# Substitutions in a nanobody against the Veillonella UPF0102 protein HMPREF9282_01759

Target, UPF0102 protein HMPREF9282_01759: MTNKELGNFGETKACEYLLHNEYEIIARNIRTRYGELDIIAKKEGVLIAVEVKTRRTGQFGLPCEAVTPLKQNHIRRSLEVYLAQYSNTEISIRFDVVEVYICNGTHHEIRHLKGCFC

Starting nanobody (VHH, 123 residues): EVQLVESGGGLVQAGGSLRLFCAASGFTISDGGIAWLRQAPGKRREWVATILGDGSTYYADSVKDRFTISRDNAKNTVSLQMNSLKPEDTAIYFCARSQTDVVSGDPGLYDYWGQGTQVTVSS

Folding the sequences together gives this model.
């Protein structure tokens, strides 16, 4: 599986996971001058920017990889650009990370880190 | 009233070039993102290229290095220079304005569309 195929698979599995857990997928793969937003989801009136991290692992689970402060800022600013279409209405927002671990063959595991940063 | 009008489409041999134009009225073209999307027969509309308000440009992998999006603020137009054309580039090409200053493959994020211009690439 190429790195591009790995990323596509991970994002697909993240979306399936979110839908199964009653999230609504509002948008995917939004790019702005500040960076990229992987998934924008909504649940219970909260709009959630979801960063998807996909890993090819041969055995052990690794510690959750933190989103760097620079990446956090890029995600935050990108979401502000996206939200401009909503006329500056007060909107509850949250930033999540979904980690997709590709184990063997088609087997995978999901970790969902809710509210990972502000 | 916001309008986008495409032109420049036509029939061209594989390996050839075409330049498409998108004329905007009712808004200033540099205020936000303008994109080209295309739709081949029986296919979903797919994103091709975007120029954002600050002038930064983005391309789909399938057209990168062959297509160039540019903007002429004086004429309030966006253009798409298409080089090294292939039969798989055959499609109706649409100019669209994004609702915000974003790059997106989702047609739902565009609030205004042109009528489309046909590009046909023959072997």
């Amino acid at each position: 599986m190429t790195n591009k195929e790995l990323g596509n698979f991970g994002e697909t599995k993240a979306c399936e996971y979110l839908l199964h857990n009653e999230y609504e997928i509002i948008a995917r793969n939004i790019r702005t001058r500040y960076g990229e937003l992987d998934i924008i989801a909504k649940k219970e009136g909260v709009l959630i920017a979801v960063e998807v991290k996909t890993r090819r692992t041969g055995q052990f689970g690794l510690p959750c990889e933190a989103v760097t402060p620079l990446k956090q800022n890029h995600i935050r600013r990108s979401l502000e650009v996206y939200l401009a279409q909503y006329s500056n209405t007060e909107i509850s927002i949250r930033f999540d990370v979904v980690e997709v671990y590709i184990c063997n063959g088609t087997h995978h595991e999901i970790r969902h880190l809710k509210g990972c940063f502000c | 009233e916001v309008q986008l009008v495409e032109s420049g489409g036509g029939l061209v041999q594989a390996g050839g070039s075409l330049r498409l134009f998108c004329a905007a009225s009712g808004f200033t073209i540099s205020d936000g993102g303008i994109a080209w999307l295309r739709q081949a027969p029986g296919k979903r509309r797919e994103w091709v290229a975007t120029i954002l308000g600050d002038g930064s440009t983005y391309y789909a992998d399938s057209v990168k290095d062959r297509f160039t999006i540019s903007r002429d603020n004086a004429k309030n137009t966006v253009s798409l220079q298409m080089n090294s054309l292939k039969p798989e580039d055959t499609a109706i090409y649409f100019c669209a304005r994004s609702q915000t200053d974003v790059v997106s493959g989702d047609p739902g994020l565009y609030d205004y569309w042109g009528q489309g211009t046909q590009v046909t690439v023959s072997s």

The site on the target comprises strand residues A27, R28, I30, R31 and T32, loop residues N29 and R33, and helix residues V81, Y82, A84 and Q85. Numbering is sequential along each chain and follows no antibody scheme.

All structures and binding outcomes here are computed predictions, and none comes from an experiment. Each design is compared with its parent sequence, the best one up to that point.

## Y to W at position 58, D to M at position 101

What do a larger ring in CDR2 and an uncharged side chain in CDR3 do?

Result: Predicted binding is greatly reduced. In the parent, Y58 grazes target R31, T32 and R33, while D101 forms a salt bridge with target R33. The variant cannot be placed reliably. Methionine cannot supply that charge pairing, a plausible cause, though neither substitution is isolated.

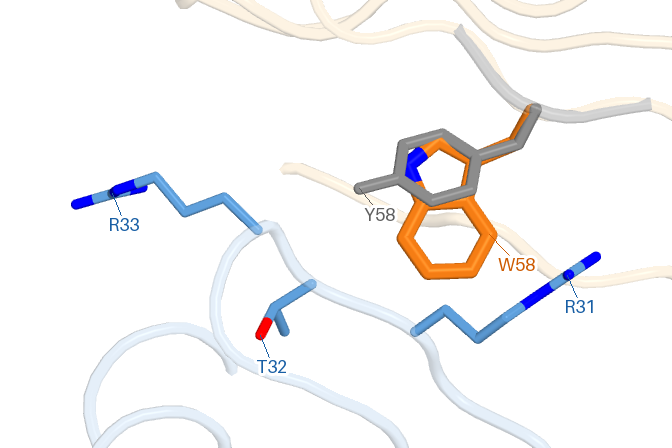
Y to W at position 58, overlaid on the parent's pose near target R31, T32 and R33, with the old side chain gray, the new one orange and target residues blue. Each close-up shows one of several predicted models, with close polar atoms joined by dashes; some don't hold up in repeat predictions, and the text doesn't count them.

## L to G at position 52, T to F at position 100

How does the nanobody respond to less bulk in CDR2 and more in CDR3?

Result: The pair is computed to be highly unfavorable. The parent's L52 rests against target T32 and R33, and its T100 skims the target helix. No dependable binding geometry emerges. Lost leucine packing or crowding by phenylalanine could be responsible.

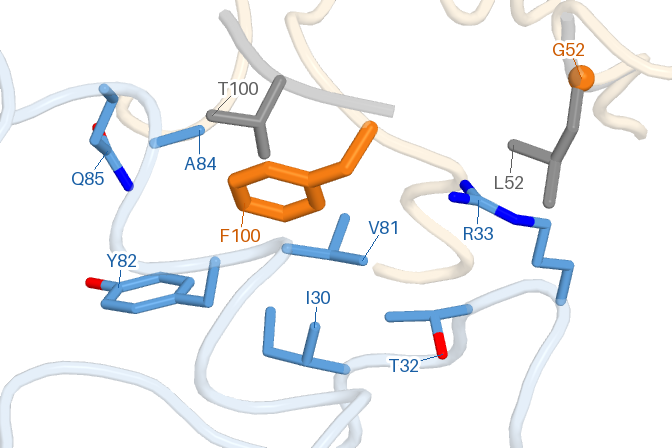
L to G at position 52 and T to F at position 100, overlaid on the parent's pose near target T32, R33, V81 and Q85.

## V to I at position 102

Does one extra carbon in CDR3 matter?

Result: Predicted binding is improved, and this design becomes the parent sequence. Like valine, I102 lies against target I30, while binder L109 loses its packing with target Y82. The larger hydrophobic side chain may fill the space beside target I30 more fully.

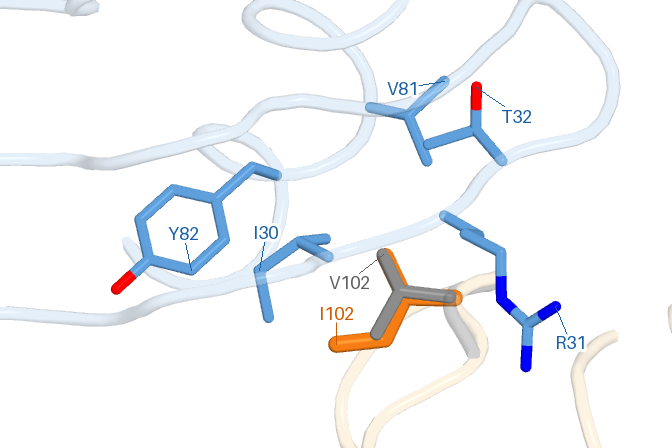
V to I at position 102, with target I30, V81 and Y82.

## T to G at position 100, V to Q at position 103, S to A at position 104

What happens when these CDR3 residues change together?

Result: They are predicted to weaken binding sharply. In the parent, T100 hydrogen-bonds to the backbone of target V81 and leans on target Q85. Binder V103 packs against target R31 and shares a backbone hydrogen bond with it, and S104 brushes target I30. The variant's placement is uncertain. Glycine removes threonine's hydroxyl and may loosen the loop, but the other substitutions could also contribute.

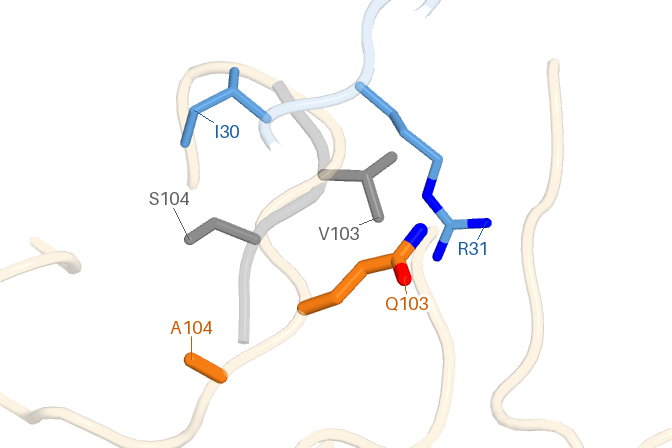
V to Q at position 103 and S to A at position 104, overlaid on the parent's pose beside target I30 and R31.

## D to Q at position 101

What is the effect of exchanging this CDR3 acid for a neutral amide?

Result: Predicted binding is greatly reduced. D101 forms a salt bridge with target R33, and with glutamine the model finds no convincing complex. An amide can hydrogen-bond but cannot balance arginine's charge, so this single substitution suggests that the charge pair is important.

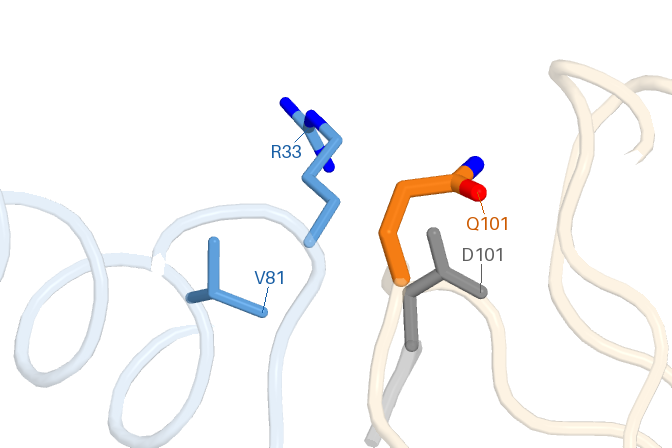
D to Q at position 101, with target R33 and V81.

## I to V at position 29, V to W at position 103, S to G at position 104

How does a CDR3 tryptophan fare alongside smaller residues in CDR1 and CDR3?

Result: The combination is computed to be favorable, and all three substitutions enter the parent sequence. W103 keeps the backbone hydrogen bond and packing with target R31 and extends to target T32. Binder position 104 shifts its glancing contact from target I30 to N29, while binder position 29 has no lasting contact before or after.

Elsewhere, Y58 gains packing with target R33 and I102 with target Y82, while framework D61 loses its salt bridge to target K4. The broad indole may cover the target strand better, although credit belongs to the set.

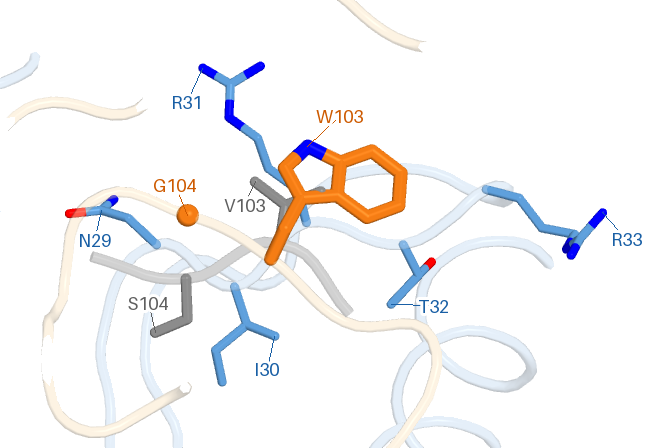
V to W at position 103 and S to G at position 104, with target N29 through R33.

## G to S at position 33, L to G at position 52, D to G at position 54

What follows from a serine in CDR1 and two glycines in CDR2?

Result: This design is predicted to weaken binding substantially. The glycines give up D54's salt bridge and L52's faint contact, both with target R33. Binder position 33 makes no steady contact in either form, and framework R44 comes close to the like-charged target R28. Both electrostatic changes could be costly.

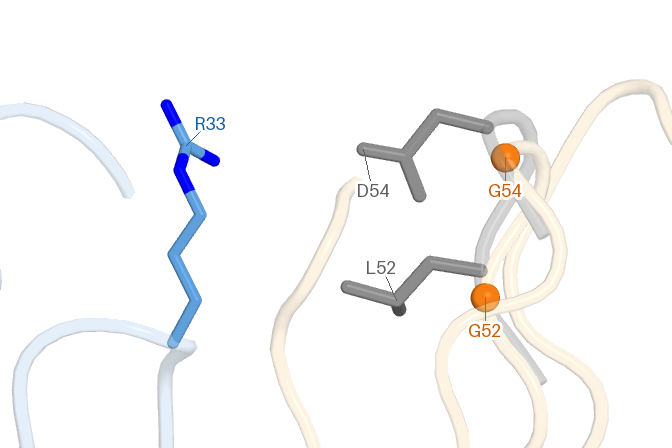
L to G at position 52 and D to G at position 54, with target R33.

## Y to S at position 58

What does a small polar residue do in place of this CDR2 ring?

Result: Predicted binding is markedly reduced. Y58 lies against target R33, whereas S58 makes no stable contact. The lost packing may contribute, though it does not establish that a ring is required.

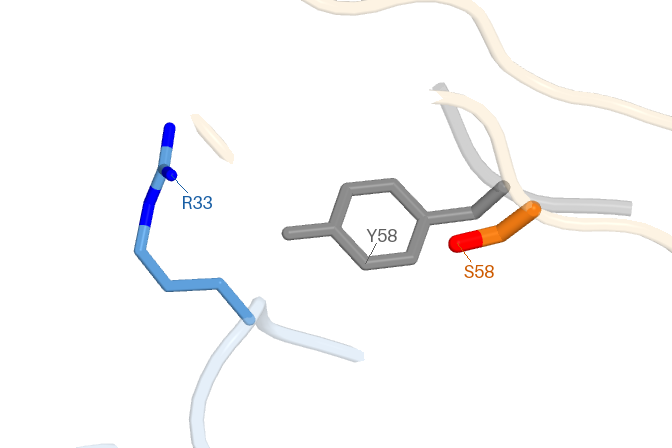
Y to S at position 58, with target R33.

## S to Y at position 56, D to A at position 101

How does a CDR2 tyrosine combine with a CDR3 alanine?

Result: Together they are computed to be strongly unfavorable. The parent's S56 only grazes target R33, the salt-bridge partner of D101. The variant has no trustworthy placement. Losing the acid may be enough to explain this, as with glutamine at position 101, leaving the tyrosine's effect unknown.

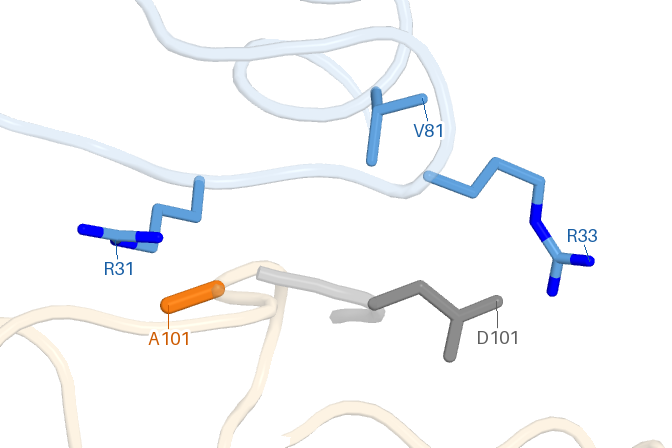
D to A at position 101, overlaid on the parent's pose near target R31, R33 and V81.

## T to M at position 100, W to Q at position 103

What do two flexible side chains bring to CDR3?

Result: Predicted binding is reduced by a wide margin. In the parent, T100 sits against target A84 and Q85, and W103 covers target R31 and T32. The new contacts cannot be assigned with confidence. Methionine may be too long beside the helix, and glutamine offers less packing surface than tryptophan.

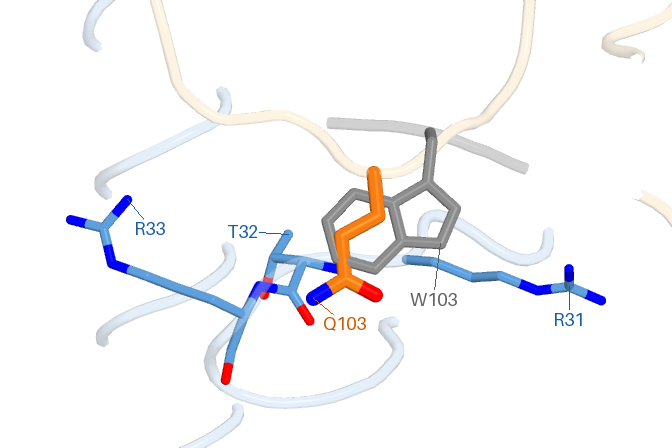
W to Q at position 103, with target R31, T32 and R33.

## T to S at position 100, D to I at position 106

What if CDR3 drops a methyl group and trades an acid for a hydrophobic residue?

Result: The pair is predicted to weaken binding. Where T100 packs against target A84 and Q85, S100 merely brushes target V81 and Q85. Binder position 106 goes from skimming target A27 and R28 to resting on R28. That added packing may not offset the loss of threonine's methyl, or of a negative charge near arginine.

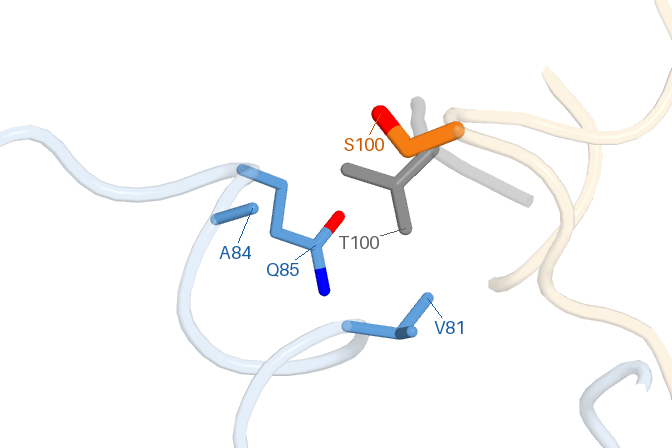
T to S at position 100, with target V81, A84 and Q85.

## W to M at position 103, D to E at position 106

How does CDR3 fare with methionine and a longer acid?

Result: Predicted binding is greatly reduced. M103 retains the backbone hydrogen bond to target R31 and the packing with R31 and T32. E106 loses aspartate's light touch on target A27 and R28, while binder L52 gains packing with target R33. These modest contact changes do not explain so large a drop.

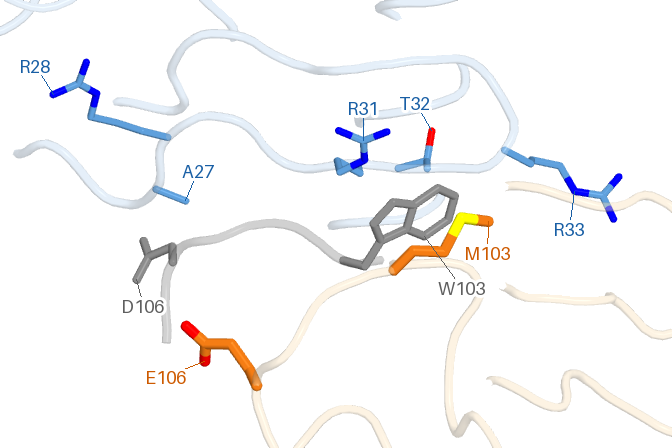
W to M at position 103 and D to E at position 106, with target A27, R28, R31 and T32.

## D to W at position 54, W to L at position 103

What comes of tryptophan in CDR2 and leucine in CDR3?

Result: The design is computed to be very unfavorable. The parent pairs D54 with target R33 and lays W103 over target R31 and T32, but the variant settles into no reliable arrangement. Removing the salt bridge, shrinking the packing surface, or both may account for this.

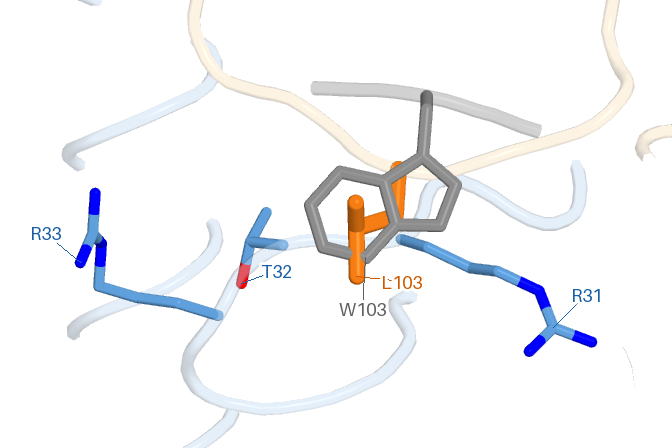
W to L at position 103, overlaid on the parent's pose beside target R31, T32 and R33.

## T to N at position 100, I to R at position 102

How does a more polar CDR3 suit the site?

Result: These substitutions are predicted to weaken binding considerably. N100 trades threonine's packing against target A84 and Q85 for marginal contact with V81 and Q85. R102 still meets target Y82 and adds a hydrogen bond to target Q85, but leaves target I30. The new bond apparently cannot compensate for the lost nonpolar packing.

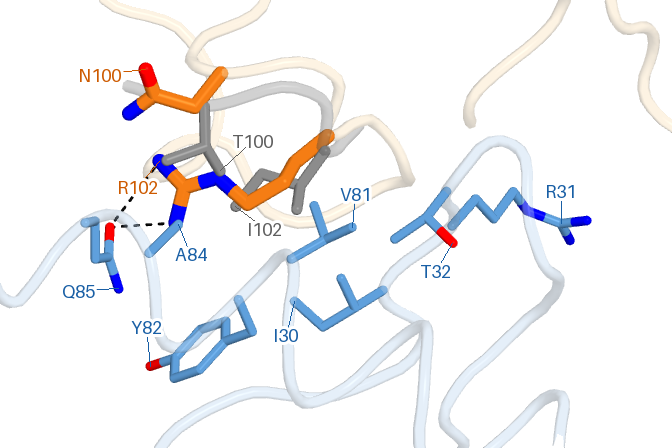
T to N at position 100 and I to R at position 102, with target I30, Y82, A84 and Q85.

## G to S at position 53, Y to E at position 58

What do a serine and an acid do in CDR2?

Result: Predicted binding is improved, and both substitutions are kept. Position 53 has no steady target contact before or after, and E58 gives up tyrosine's packing with target R33. Binder Q99 gains packing against target Q85, while framework W47 loses its packing with target R31.

The contacts offer no clear explanation. Glutamate might be attracted to the arginine-rich site from a distance, as serine at position 58 would not be, or S53 might reshape the loop.

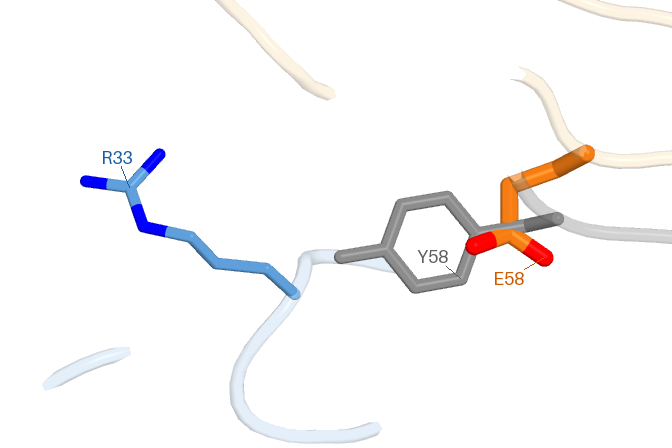
Y to E at position 58, with target R33.

## Which design ranks highest?

The last design does, with predicted binding greatly improved over the start and a confidently modelled interface. It carries V29, S53, E58, I102, W103 and G104.

Final sequence: EVQLVESGGGLVQAGGSLRLFCAASGFTVSDGGIAWLRQAPGKRREWVATILSDGSTEYADSVKDRFTISRDNAKNTVSLQMNSLKPEDTAIYFCARSQTDIWGGDPGLYDYWGQGTQVTVSS

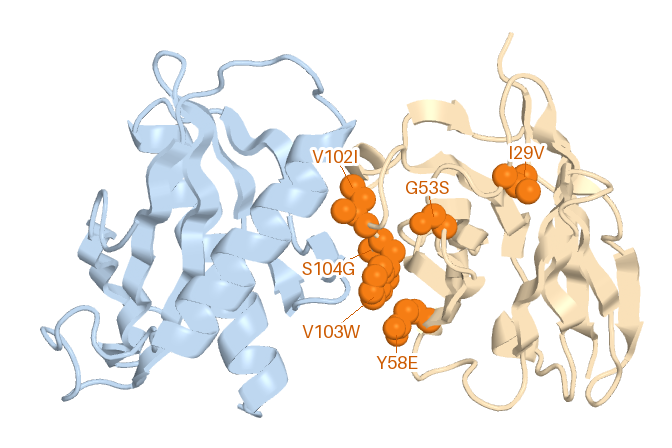
The whole final complex, with the target pale blue, the binder pale orange and side chains that differ from the start as orange spheres.

## What does this target want from a binder?

The predictions favor an interface carried by CDR3. At its center are an acid, D101, paired with target R33, and a branched hydrophobic residue, I102, against target I30 and Y82. Single substitutions support both choices.

Combined substitutions point to a broad aromatic at position 103, covering target R31 and T32 while its backbone bonds to R31. They also point to threonine at position 100, which fits against target V81, A84 and Q85 and hydrogen-bonds to the V81 backbone. Around these, Q99 rests on target Q85, D106 hydrogen-bonds to the backbone of target R28, and L109 meets target I30. In CDR2, the predictions favor S53 with E58, keeping L52 and D54.

They disfavor neutralizing position 101 or placing serine at position 58. Less certainly, because these substitutions come with others, they also disfavor replacing T100 or D106, shrinking W103, and putting arginine at position 102.